Designing a minibinder against a bacterial YbjN domain

The surface this binder covers on its target, a bacterial YbjN domain-containing protein, is a stretch of beta strands bordered by loops and a helix. The strands are rich in acidic side chains, while the border offers exposed aromatic ones. All structures and binding effects described here are computed, and none has been measured.

The target sequence: MSDDITVEVFRESAPAGLRWLVERGFSRARDLEKETPTMGTLVYRGKNVAFEFSFDARDQCIDAEVIKVERGSLRRNWDGGYSKDIYTHLVAAEGYRGSPMGSLSVHEFESKLDKAIAGWSSLLETAGSKLLSDSSESLG

The starting binder, a helical protein of 75 residues: MSKKEKLAIAITKAVDSKDIKKLKEFYDSIKDDEIRYFIGEVIKALKGESSVPGMSDEEIVKKLKRLVYKAIYRQ

Folding the sequences together gives this model.
């Protein structure tokens, strides 16, 4: 309980492990990020694809979603677009059968936060090439 | 309270009470494919039959609750 990561720590620390997405052309979209006492998000937006990383302080976990972008706007399932957990998308839409953490093996990490971010990054680097191409066909 | 908020609260309540009948009703009516998928997996988990790779039954339940909560929050 006292060792739990807060939303503030997530928002301050997680971007360092996601800088590689910015280098790949997915700009951080701070105006689309949300924060409550129990949840915080980071959004990295491309031309056709965005990635959203959501920390839940109650569950102490990071979810990552891929979201359709249309003309600069996020178009989620509820908006008639597309949004899905990245791992679920890779399995269901692309036939991925590997680890949820991609090629990442268990190693020393400074924190659970660092490990979770490294896991999502590894999954994308291992199996996410179609998503990372940010093309009009990246989501199918 | 919006329709999305009312629906999200009702789904969460059905999950918490393990109300499979109500969850099946939501499964048949919800239009969000990911939320519908996880409602189905929660129903299976409550029956001991879930099959989401890399996720325990507890994780599946928590995932649905997080998805529904985020839907309220994101508008």
């Amino acid at each position: 309980m006292s060792d739990d990561i807060t939303v503030e720590v997530f928002r301050e620390s997680a971007p360092a492990g996601l800088r590689w997405l910015v280098e790949r052309g997915f700009s951080r979209a701070r105006d689309l990020e949300k924060e409550t006492p129990t949840m915080g998000t980071l959004v990295y937006r491309g031309k056709n694809v965005a990635f959203e990383f959501s920390f839940d302080a109650r569950d102490q976990c990071i979810d990552a979603e891929v979201i359709k972008v249309e003309r600069g706007s996020l178009r989620r399932n509820w908006d008639g677009g597309y949004s899905k957990d990245i791992y679920t998308h890779l399995v269901a839409a692309e036939g991925y059968r590997g680890s949820p953490m991609g090629s990442l093996s268990v190693h020393e990490f400074e924190s659970k936060l660092d490990k979770a971010i490294a896991g999502w990054s590894s999954l994308l680097e291992t199996a996410g090439s179609k998503l990372l191409s940010d093309s009009s066909e990246s989501l199918g | 309270m919006s329709k999305k908020e009312k629906l999200a609260i009702a789904i969460t309540k059905a999950v918490d009470s393990k109300d499979i009948k109500k969850l099946k009703e939501f499964y048949d009516s919800i239009k969000d494919d990911e939320i519908r998928y996880f409602i189905g997996e929660v129903i299976k988990a409550l029956k001991g039959e879930s099959s989401v790779p890399g996720m325990s039954d507890e994780e599946i339940v928590k995932k649905l609750k997080r998805l529904v909560y985020k839907a309220i929050y994101r508008q």

At the outset, the binder's fourth helix lies across the strands, where K63, R66, K70 and R74 form salt bridges with target acids. Binder K4, D32, I35 and A71 gather around the target's W78. Each new design is made from, and compared with, the best one so far, which we call the working design. Substitutions always refer to the binder.

We begin with E34G and Y69R. In helix 3, E34 touches target K84 and hydrogen bonds to the backbone of target D85, but lies close to the like charge of target E65. In helix 4, Y69 hydrogen bonds to target T36 and rests on M39. Predicted affinity rises, and this becomes the working design. R69 forms salt bridges with target D56 and D59, despite the nearby R58, while G34 only grazes target T88. The binder shifts, bringing Y37 and F38 against the target helix and taking D32 away from target N77 and W78. Removing an acid and adding a base both plausibly suit this acidic surface, though their effects cannot be separated here.

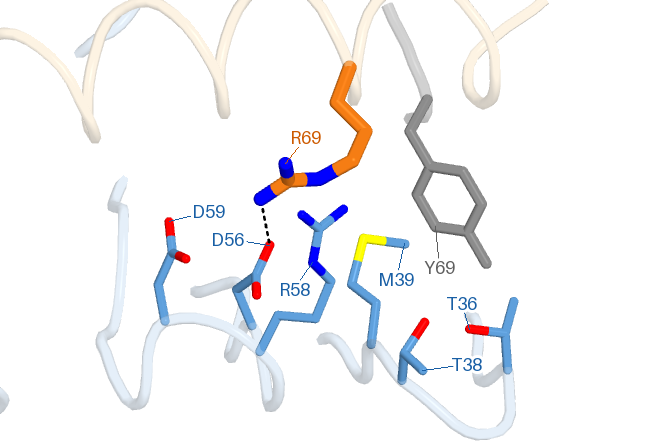
Y69R near target T36, M39, D56, R58 and D59, with the old side chain in gray, the new one in orange and target residues in blue. Dashes in these pictures mark polar contacts in a single prediction; the discussion ignores those that don't recur across predictions.

Next is R66L, in helix 4. The arginine lies against target D56 and C61 and forms salt bridges with D59 and D63. The result is a large predicted loss, and the substitution is dropped. The binder can no longer be placed reliably on the target. Leucine is shorter and uncharged, so it probably leaves this cluster of acids without a partner.

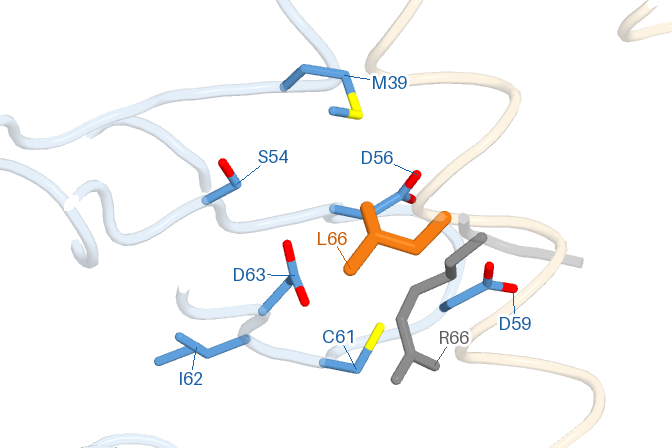
R66L beside target D56, D59, C61 and D63.

R69F replaces the arginine that pairs with target D56 and D59. Predicted affinity is lower, so R69 stays. The phenylalanine finds no consistent contact with the target. Because it is the only substitution, this design supports the idea that the charge at position 69 is useful, even with target R58 close by.

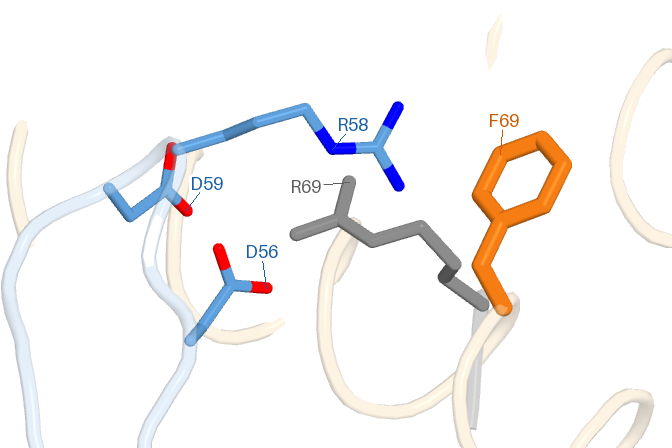
R69F with target D56, R58 and D59.

D32Q and I35K alter a loop residue and a helix 3 residue, neither of which has a lasting target contact in the working design. The pair is predicted to be neutral and is not kept. Q32 reaches target D79 and G80, and K35 lies against target W78 and hydrogen bonds to its backbone. Elsewhere, binder R74 trades a hydrogen bond to target S83 for a salt bridge with E52. More contacts need not mean a better design, perhaps because exposed polar groups are about as well satisfied by water.

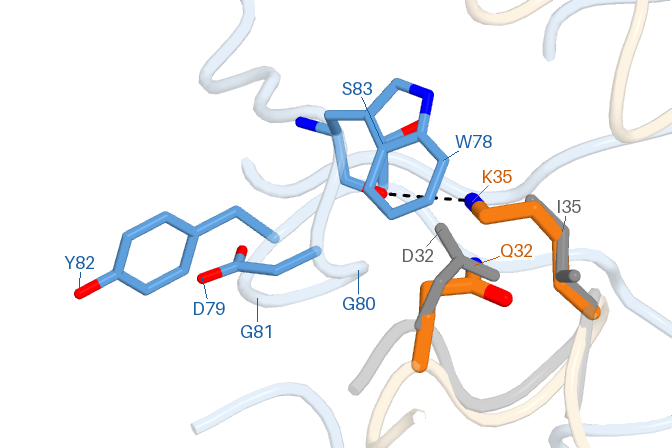
D32Q and I35K along the target segment from W78 to S83.

Y73L and R74F sit at the end of helix 4. Y73 has no regular partner at this point, while R74 forms a salt bridge with target E65 and a hydrogen bond to S83. The predicted effect is positive, and both are carried forward. L73 settles against target M39, and F74 against K34 and R76. Binder K70 gains a salt bridge with target E52, although some contacts around target Y87 and P100 disappear. Nonpolar side chains may suit this edge, where methionine and the long stems of lysine and arginine offer greasy surface, but neither substitution can take the credit alone.

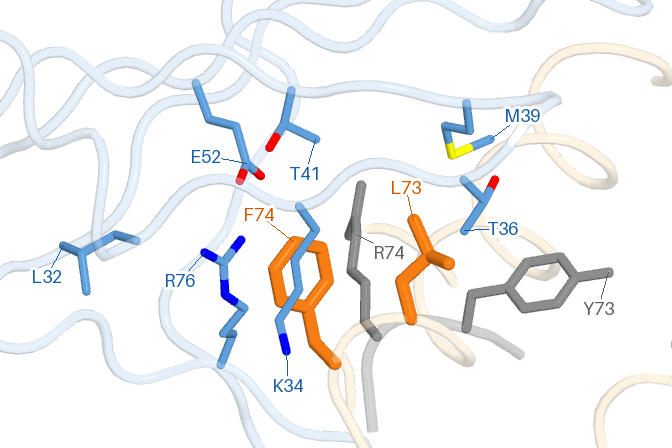
Y73L and R74F among target K34, T36, M39, E52 and R76.

The following design combines K63E and R69Y in helix 4. K63 forms salt bridges with target D63 and D85, and R69 with target D56 and D59. Predicted affinity falls sharply, and both are discarded. No dependable binding arrangement emerges. The starting binder had tyrosine at 69 and still docked, so a reasonable suspect is the glutamate facing two aspartates, made worse by the loss of the arginine.

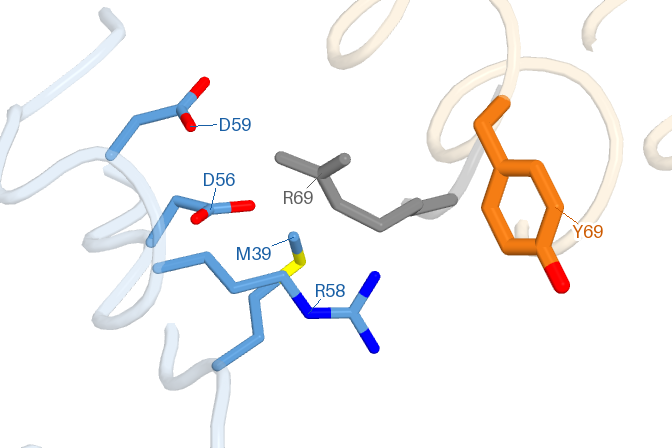
R69Y superimposed on the working design, near target M39, D56, R58 and D59.

K4D and K63A change a helix 1 lysine that touches target W78 and the lysine that pairs with target D63 and D85. Together they are predicted to be strongly deleterious, and the working design stands. D4 still touches the tryptophan, but A63 no longer engages the target. The missing salt bridges are a likely cause, and the added negative charge may contribute as well.

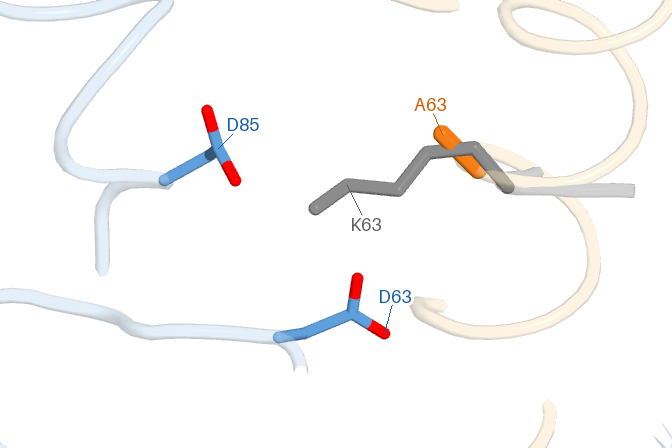
K63A opposite target D63 and D85.

F38L and F74G replace two aromatic rings. F38, in helix 3, rests on target T88, and F74 lies against target K34 and R76. This brings a predicted loss, so both phenylalanines remain. The binder adopts a different orientation, with L38 on target Y87 and G74 just brushing target N77 and K84. Glycine has no side chain to fill the space left by the ring, which may contribute, though the rearrangement makes the cause hard to assign.

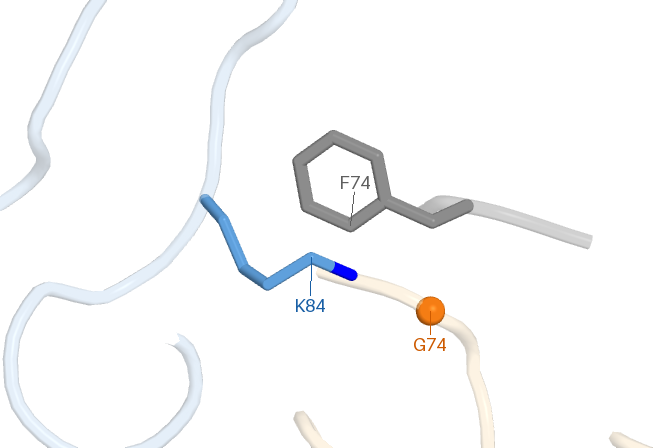
F74G near target K84, with the old binder superimposed on the new one.

I35M and R66K are both chemically conservative. I35 now touches target W78, and R66 sits among target D56, D59, C61 and D63. Predicted affinity is far lower, and neither is kept. The model settles on no trustworthy complex. Lysine retains the charge but lacks arginine's broad, flat tip, which can hydrogen bond to several acids at once. That explanation would also fit R66L, although the methionine may share the blame.

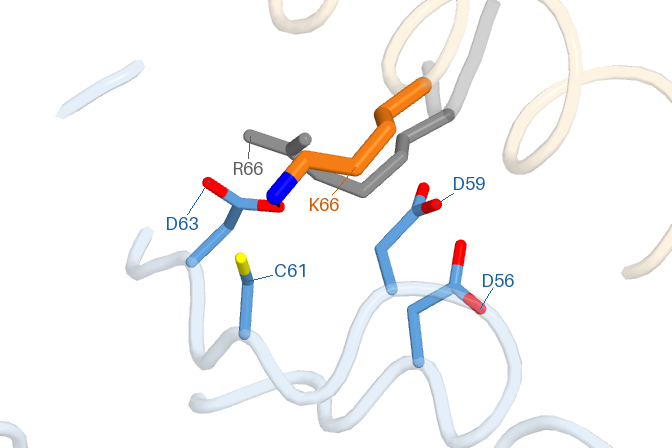
R66K facing target D56, D59, C61 and D63.

Then come G34Q and K70N. G34 makes only glancing contact with target S83. K70, in helix 4, lies along target M39, hydrogen bonds to S54 and forms salt bridges with E52 and E65, with target R76 nearby. The predicted effect is strongly negative, so the pair is set aside. The binder's position becomes uncertain. Asparagine is probably too short to replace the lysine and brings no charge, while glutamine might crowd the space left by glycine.

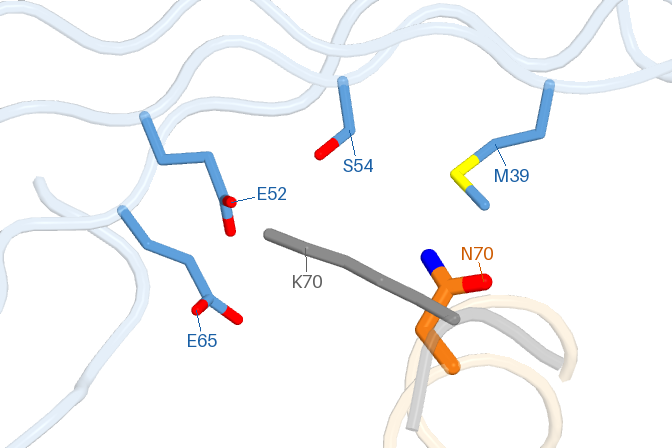
K70N near target M39, E52, S54 and E65.

K62R changes a helix 4 lysine that only skims target D59. Predicted affinity falls, and the substitution is dropped. R62 skims the same aspartate, and binder K31 loses its contact with target D79. These small differences do not clearly explain the result.

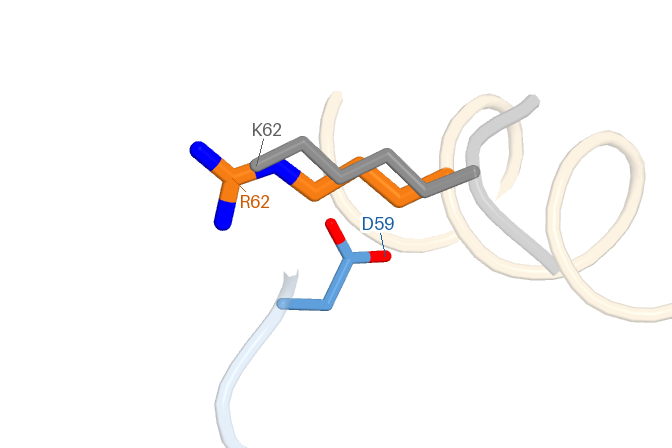
K62R next to target D59.

K62P replaces the same lysine at the fringe of target D59. It gives a large predicted gain and becomes the working design. The proline itself has no persistent target contact, but the binder shifts. D33 meets target W78, and Y37 lies against target N77 and hydrogen bonds to it, while K4, I30 and K31 leave that target loop. Proline usually disrupts a helix, so it may act by altering the backbone and reseating the binder, something neither lysine nor arginine would force. This is a tentative explanation and no general recipe.

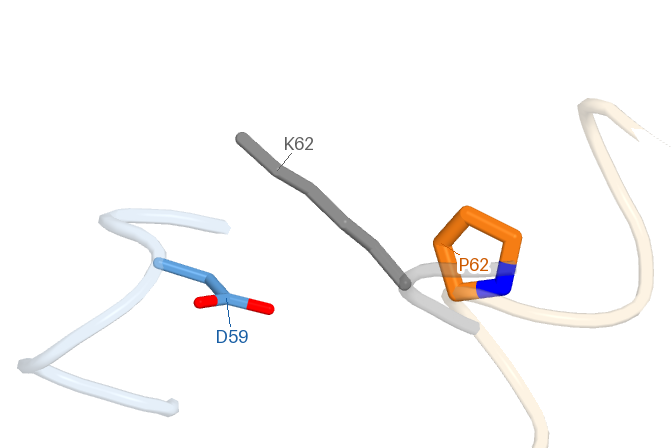
K62P next to target D59.

Y27K changes a helix 2 residue with no stable target contact, and M55Y changes a loop residue resting on target Y87. Predicted affinity is essentially unchanged, and neither is adopted. K27 makes no lasting contact either. Y55 keeps the contact with target Y87 and adds a hydrogen bond to D85, while binder P53 picks up target T88 and A92. This edge seems to accept a larger side chain without rewarding it.

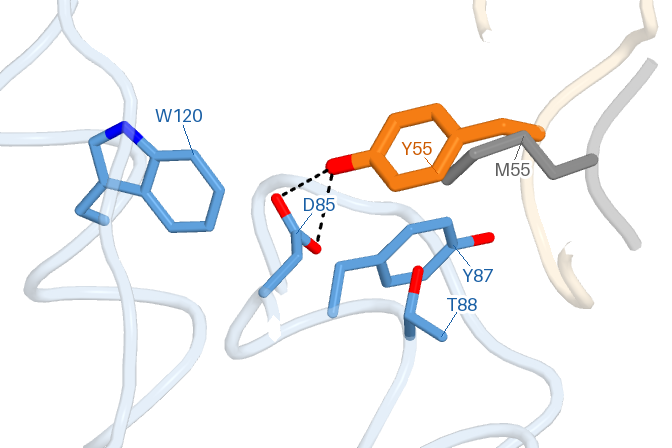
M55Y among target D85, Y87, T88 and W120.

K70R and L73A both lie in helix 4. K70 links target E52, S54 and E65, while L73 now only lightly touches target T36, T38 and M39. Predicted affinity falls steeply, leaving the working design in place. R70 touches target S54 and pairs with D63, giving up both glutamates, and A73 makes only faint contact with target T36 and M39. Charge alone appears insufficient at position 70, although the smaller residue at 73 could also matter.

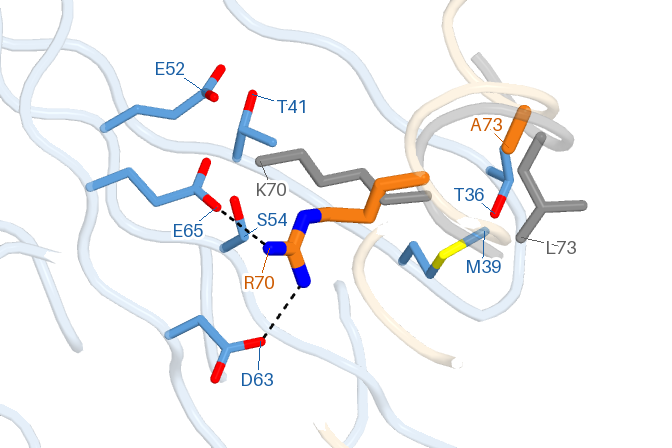
K70R and L73A with target T36, M39, E52, S54, D63 and E65.

Y37M and K70I replace the helix 3 tyrosine that meets target N77 and W78 and the lysine that pairs with target E52 and E65. A large predicted loss follows, and both are rejected. No convincing placement is found. Methionine cannot reproduce the tyrosine's ring or hydroxyl, and isoleucine cannot form salt bridges, so two parts of the interface probably suffer at once.

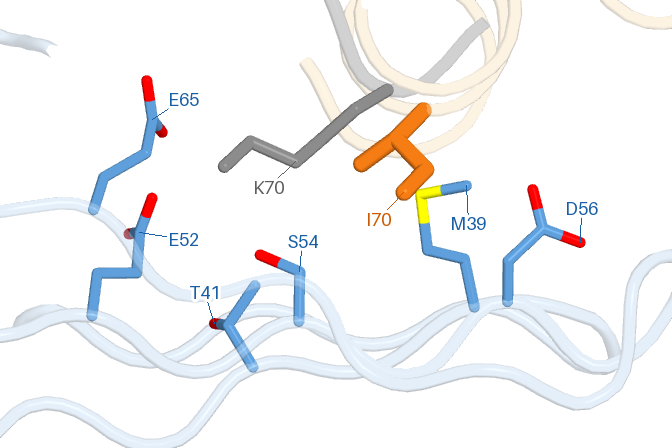
K70I superimposed on the working design, near target M39, E52, S54 and E65.

K63A, this time alone, replaces the lysine that pairs with target D63 and D85. It is predicted to be deleterious, and K63 stays. The alanine holds no contact with the target, which suggests that those salt bridges matter in their own right. The predicted loss is smaller than it was alongside K4D, but the working design has changed since then, so the difference cannot simply be assigned to K4D.

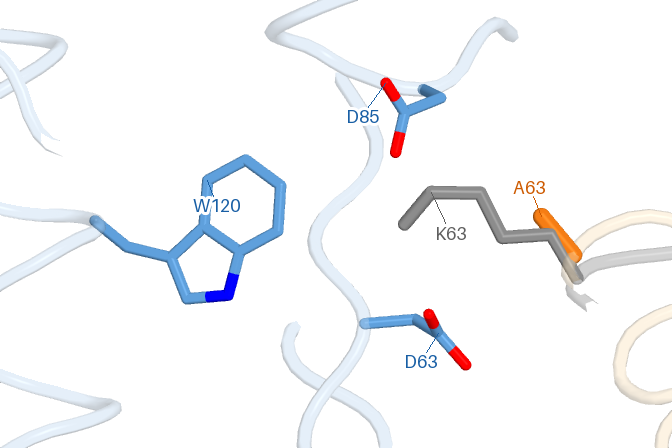
K63A with target D63, D85 and W120.

The best design overall is the one produced by K62P. It carries E34G, K62P, Y69R, Y73L and R74F, its interface is modelled with confidence, and its predicted affinity is far higher than that of the starting binder.

Its sequence: MSKKEKLAIAITKAVDSKDIKKLKEFYDSIKDDGIRYFIGEVIKALKGESSVPGMSDEEIVPKLKRLVRKAILFQ

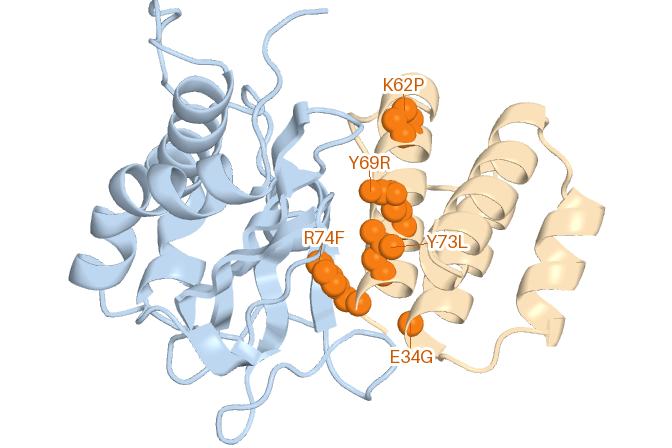
The final complex, with the target in pale blue, the binder in pale orange and side chains that differ from the start as orange spheres.

The predictions favor a row of positive side chains on helix 4, each matched to particular target acids. Binder K63 meets target D63 and D85, R66 meets D59 and D63, R69 meets D56, and K70 meets E52 and E65. Single substitutions support the first three, while the case for K70 rests on paired changes. Arginine appears preferred at 66 and lysine at 70.

Around that row, the predictions favor nonpolar and aromatic contacts. Binder F74 lies against target K34, M39 and T41, Y37 and F38 meet the target loop bearing N77 and W78, and V52, P53 and M55 cover the target helix. Proline is favored at 62, apparently for an indirect effect. The changes to avoid are neutralizing or reversing the charged row, treating lysine and arginine as interchangeable, and stripping away the flanking rings. Extra polar contacts at the rim bring no clear predicted benefit.